Fitting an antibody to a hydrophobic surface of a DUF1934 protein

How does an antibody cover exposed hydrophobic side chains without stranding the polar groups among them? Burying nonpolar surface is generally favorable, but a polar group taken out of water needs a new partner. This site on a DUF1934 domain-containing protein from Anaerovibrio poses that problem, since its strands and loops mix aromatic and aliphatic residues with acids and amides.

The target sequence is: MSEVNAGLDKVKISIRARQEAPDGHVENLHHRMKGRYFFKGGKHYLRYEDKYLDGESRVPTTIKVSDEELVILRHGAAKTEQRFVPRQETRSDYHTPYGVMELVMRTERLQSCFAESSGCAKVAYHLTANGSPVGNYEIEIKVEAD

The starting binder, an antibody Fv, is: VH: QVQLKESGPGLVAPSQSLSITCTVSGFSLSSNVVNWVRQPPGKGLEWLGMILSDGDTYYNSALKSRLSISKDNSKSQVFLKMNSLHTDDTARYYCARLQQFIMDYWGQGTTLTVSS VL: DIQMTQSPASLSASVGETVTITCRASGNIQFFLAWYQQKQGKSPQLLVYYASTLADGVPSRFSGSGSGTQYSLKINSLQPEDFGSYYCQHSYEPPFTFGGGTKLEIK

Binder residues are marked HC or LC for the heavy or light chain, and numbered sequentially along each chain rather than by an antibody scheme. All structures and binding outcomes here are computed, not measured.

Is HC L98F a gain, a loss or neutral for binding? It is a predicted gain. This CDR-H3 position only grazes target Y98, whether it holds leucine or phenylalanine, so the contacts do not explain the improvement. The larger ring may help support the binder's own loop. The variant becomes the best design so far.

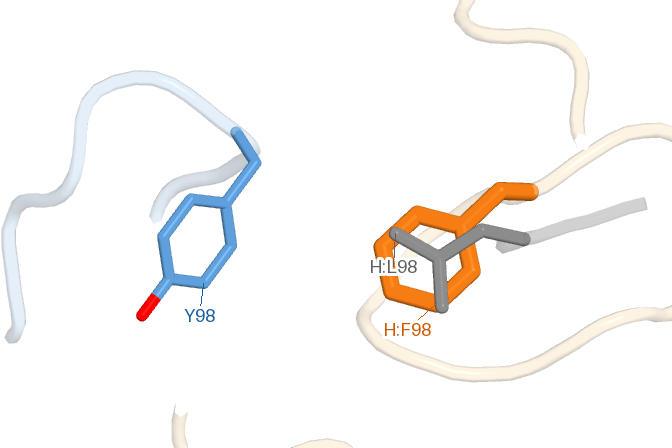
HC L98F is shown near target Y98, with the old side chain in gray, the new one in orange and the target in blue. Each close-up shows one of several predicted models, with close polar atoms joined by dashes; the text follows the consensus of the predictions, so the two can differ.

Should we expect HC L52D to boost binding? No, expect a steep decline. In CDR-H2, the leucine rests against target P97 and Y98, whereas with aspartate the complex cannot be modelled reliably. A plausible reason is the cost of stripping water from a carboxylate beside proline and tyrosine rings. The leucine stays.

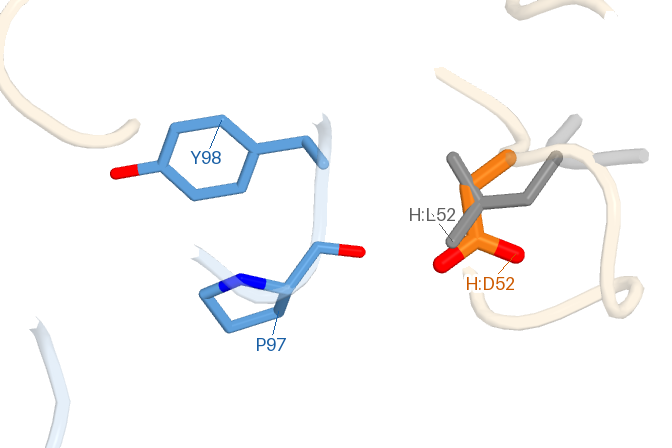
HC L52D is shown with target P97 and Y98.

Is LC F31T a downgrade from the best design so far? Yes, a large predicted downgrade. This CDR-L1 phenylalanine lies across a hydrophobic patch made of target M101, L127, A129 and V134. With threonine, no dependable binding arrangement emerges. A short, partly polar side chain probably cannot cover so broad a patch, and the substitution is dropped.

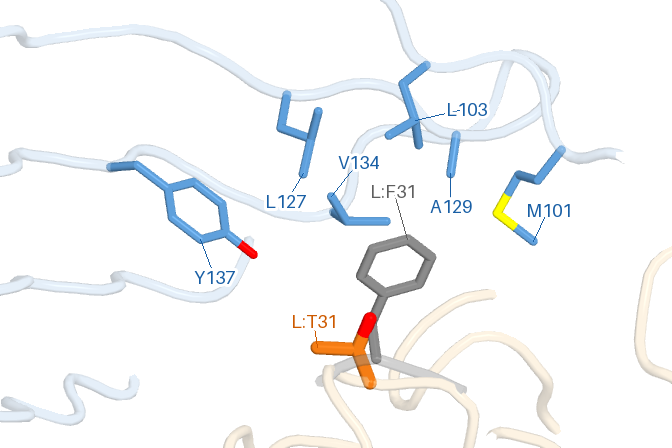
LC F31T is overlaid on the earlier design's pose, with target M101, L127, A129 and V134.

Does LC F31L make this a weaker binder? Yes, it is predicted to be far weaker. The phenylalanine's contacts with target M101, L127, A129 and V134 again give way to an uncertain placement of the antibody. Since leucine is fully nonpolar, hydrophobicity alone seems insufficient, and the ring's reach and flat face may matter. Phenylalanine is retained.

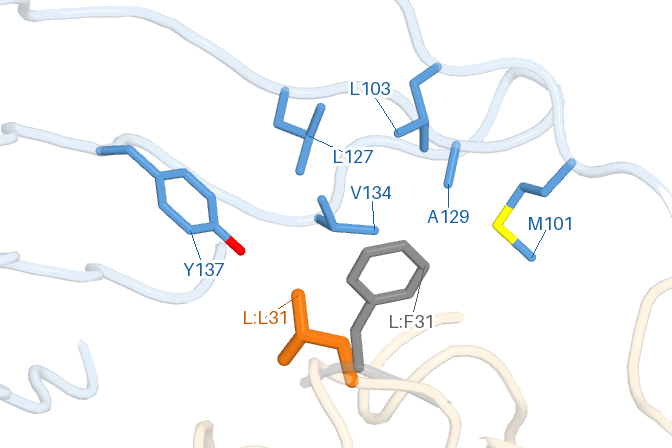
LC F31L is superimposed on the earlier design's pose, beside target M101, L127, A129 and V134.

What happens when the binder carries LC S52N? Predicted binding stays about level. The CDR-L2 serine brushes target P22 and P133, while asparagine settles against P22 and hydrogen bonds to the backbone of target V134. That new bond may only repay the bonds to water that its partners give up. The substitution is not carried forward.

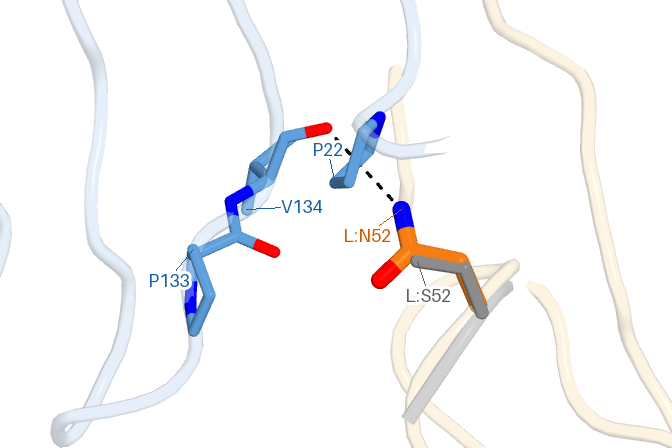
LC S52N is shown with target P22, P133 and V134.

Would you call HC L52F a gain, a loss or neutral? The prediction is a heavy loss. Leucine fits against target P97 and Y98, but the phenylalanine variant has no trustworthy modelled position on the target. Both side chains are hydrophobic, which suggests that the trouble is shape, with a rigid ring crowding this target loop. Leucine remains.

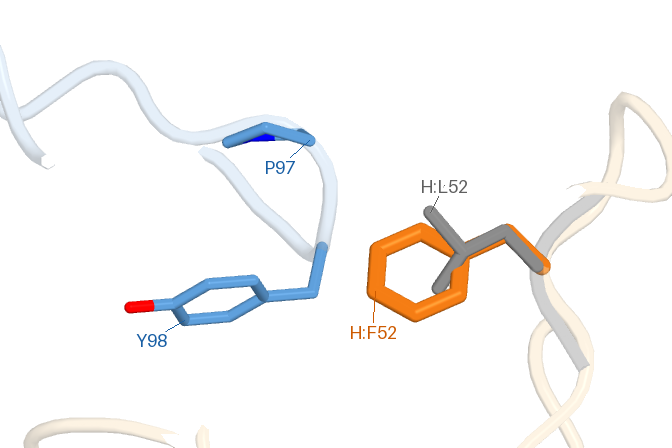
HC L52F is laid onto the earlier design's pose, with target P97 and Y98.

Can we expect a boost from LC F32Y? No, a sharp decline is expected. The CDR-L1 phenylalanine sits against target Y94 and M101, and with tyrosine the predicted complex becomes unreliable. The only addition is a hydroxyl, which may lack either room or a hydrogen bond partner here. The variant is set aside.

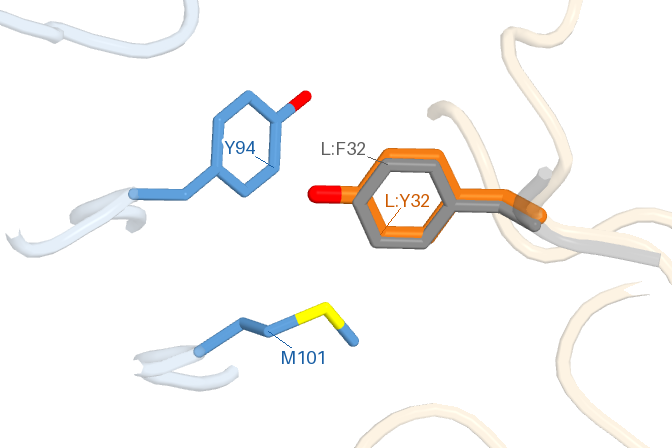
LC F32Y is overlaid on the earlier design's pose, beside target Y94 and M101.

Should LC T53W count as a downgrade? Yes, a severe one in the prediction. The CDR-L2 threonine lies against target S132, a pairing of small polar side chains. With tryptophan, no convincing complex is found, perhaps because the bulky indole cannot fit where the proteins approach so closely. Threonine is kept.

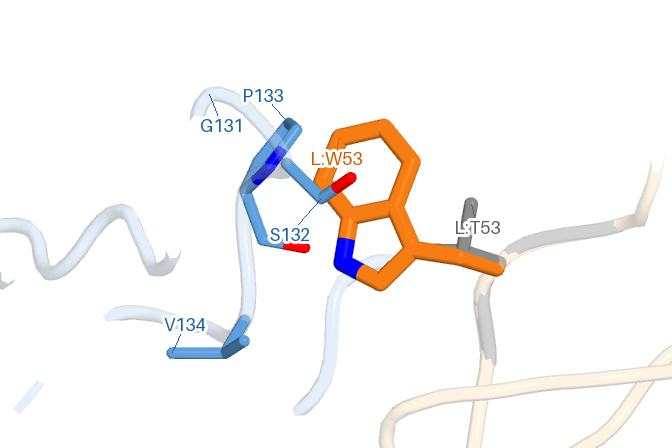
LC T53W is placed on the earlier design's pose, with target G131, S132, P133 and V134.

Might LC E93V weaken the binder? It is predicted to be stronger, in fact. In the best design so far, this CDR-L3 glutamate makes only glancing contact with target L53, A77 and Y98, and valine merely skims Y98. New packing therefore does not explain the gain. Removing a negative charge near target D54 may relieve repulsion or lower the cost of shedding water. The best design so far is now HC L98F + LC E93V.

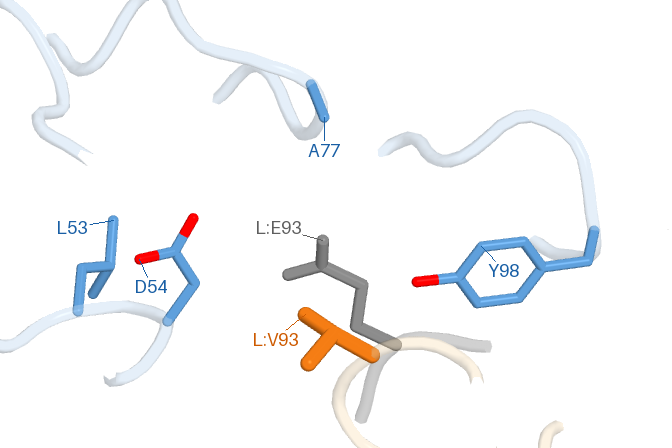
LC E93V is shown with target L53, D54, A77 and Y98.

What becomes of binding with LC F31I? It is predicted to deteriorate badly. Isoleucine keeps the contact with target V134 but loses M101, L127 and A129. Elsewhere, LC V93 comes to rest on target A77, evidently without making up the difference. Together with the threonine and leucine results, this suggests that the patch needs the span of the ring, which stays.

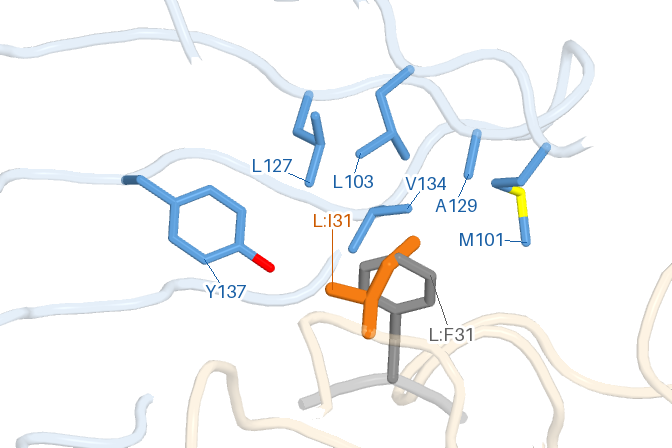
LC F31I is shown among target M101, L103, L127, A129, V134 and Y137.

How would you label HC Q99L: gain, loss or neutral? It is computed to be roughly neutral. Neither glutamine nor leucine keeps a consistent contact with the target from this CDR-H3 position, so the added hydrophobic surface presumably has nothing to bury itself against. Glutamine remains.

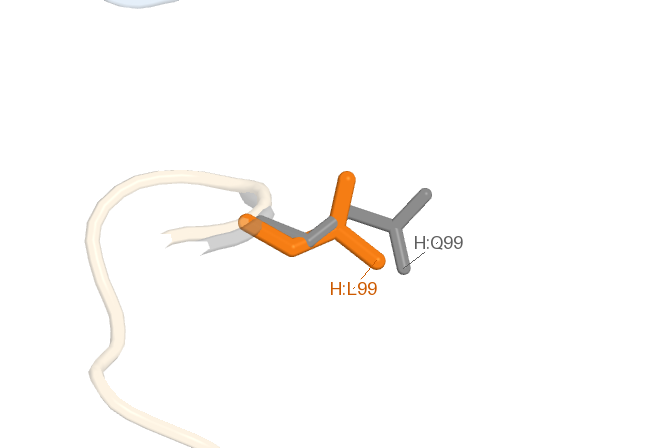
HC Q99L is shown with no target residue near enough to draw.

Is LC S91L likely to boost binding? No, expect essentially no change. The CDR-L3 serine lightly touches target Y98, while leucine makes no lasting target contact despite its size. Apparently little is lost and nothing is added, and the serine stays.

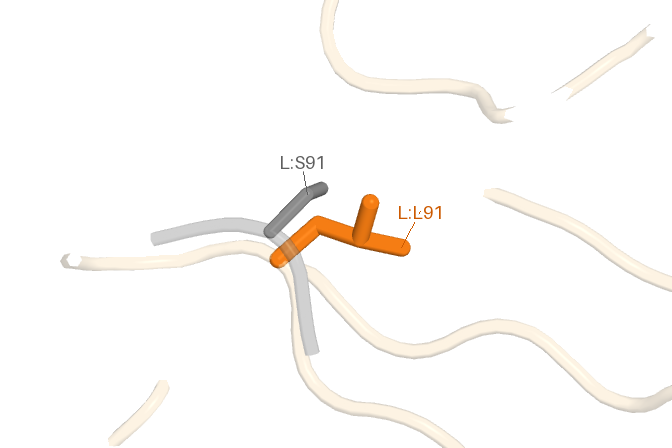
LC S91L is shown without target residues, as none lies close enough.

Is the reversal HC F98L a step down from the best design so far? No, it is predicted to be a lateral move. Either side chain only grazes target Y98. The earlier benefit of phenylalanine is thus not evident once LC V93 is present, and the contacts do not say why. Because the reversal brings no clear gain either, HC F98 is kept.

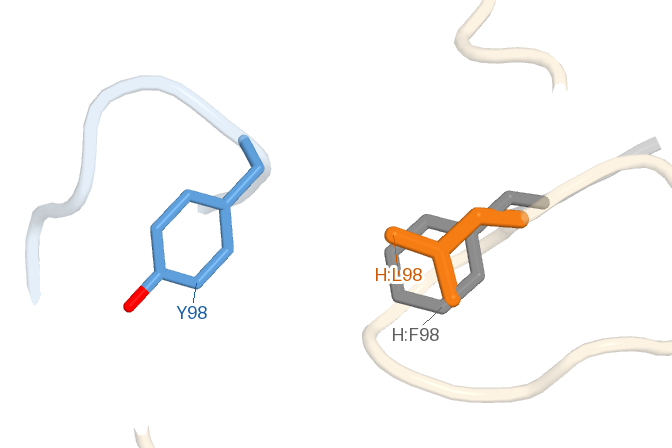
HC F98L is shown beside target Y98.

Would LC Y50H leave us with a weaker binder? Yes, modelled binding is weaker. The CDR-L2 tyrosine lies against target M101 and N130 and hydrogen bonds to N130. Histidine keeps the packing but loses the bond, probably because it is shorter. A new contact between LC S65 and target D23 does not appear to compensate, and tyrosine is retained.

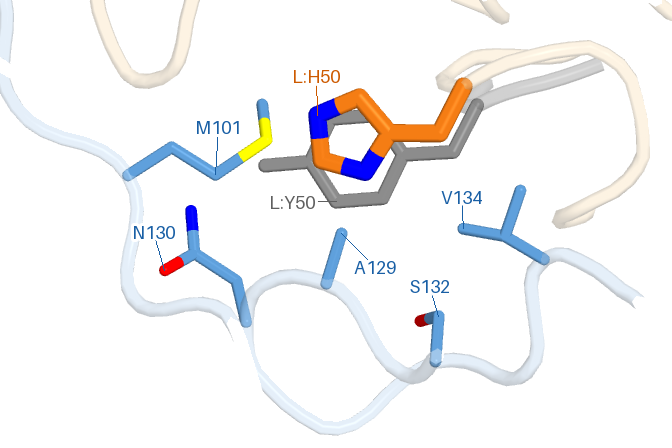
LC Y50H is shown with target M101, A129, N130, S132 and V134.

What does HC L52S do to binding? Predicted binding holds roughly steady. Where leucine leans on target P97 and Y98, serine just brushes P97. Elsewhere, HC V33 gains contact with target Y98, while LC Y92 loses its backbone hydrogen bond to that residue. LC D1 gains a backbone hydrogen bond to target D54, though this brings like charges together. These shifts may cancel, and the position seems to accept a small neutral residue more readily than an acid or a ring. Leucine stays.

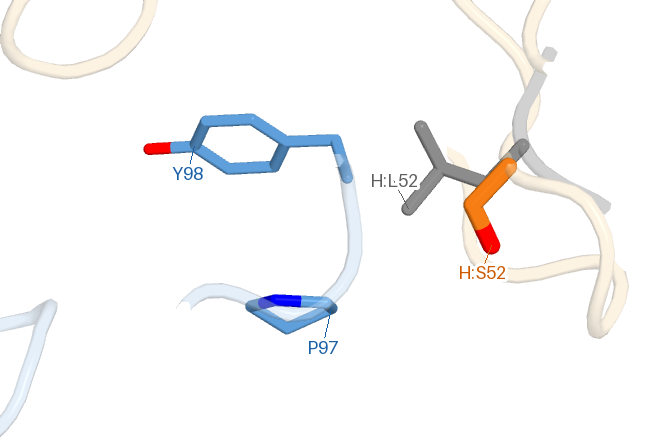
HC L52S is shown next to target P97 and Y98.

The best design overall is HC L98F + LC E93V. It is predicted to bind far better than the start, with moderate confidence in its modelled interface.

Its sequence is: VH: QVQLKESGPGLVAPSQSLSITCTVSGFSLSSNVVNWVRQPPGKGLEWLGMILSDGDTYYNSALKSRLSISKDNSKSQVFLKMNSLHTDDTARYYCARFQQFIMDYWGQGTTLTVSS VL: DIQMTQSPASLSASVGETVTITCRASGNIQFFLAWYQQKQGKSPQLLVYYASTLADGVPSRFSGSGSGTQYSLKINSLQPEDFGSYYCQHSYVPPFTFGGGTKLEIK

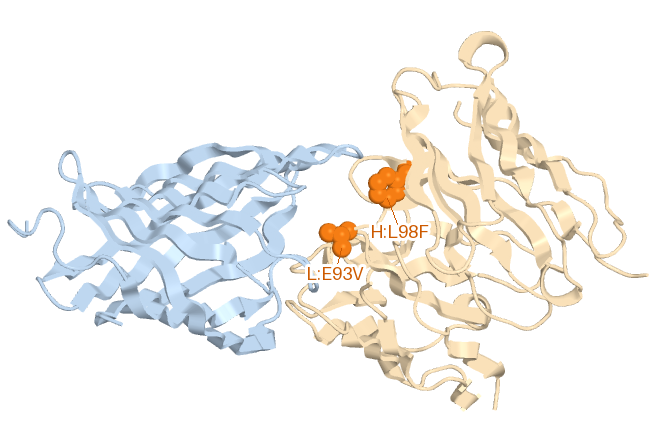
The whole final complex is shown with the target in pale blue, the binder in pale orange and the side chains from HC L98F + LC E93V as orange spheres.

So what does this target want from a binder? The predictions favor aromatic cover around target M101. That means phenylalanine at LC 31 to reach across to target L127, A129 and V134, phenylalanine at LC 32 against target Y94, and tyrosine at LC 50 to hydrogen bond with target N130. HC F101 also lies along the target from Y94 to M101, while HC M50, HC Y58, LC P94 and LC F96 surround target Y98, although no variant tests these positions. At the polar edge, LC T53 hydrogen bonds to target S132, and LC framework residues bond to target Q19, D23 and E27.

The predictions also favor valine over glutamate at LC 93 and a modest, uncharged side chain such as leucine or serine at HC 52. With LC V93 present, HC 98 can be phenylalanine or leucine. They argue against smaller nonaromatic residues at LC 31, an added hydroxyl at LC 32, histidine at LC 50, tryptophan at LC 53, and aspartate or phenylalanine at HC 52, and they offer no reward for leucine at HC 99 or LC 91, where it makes no steady contact with the target.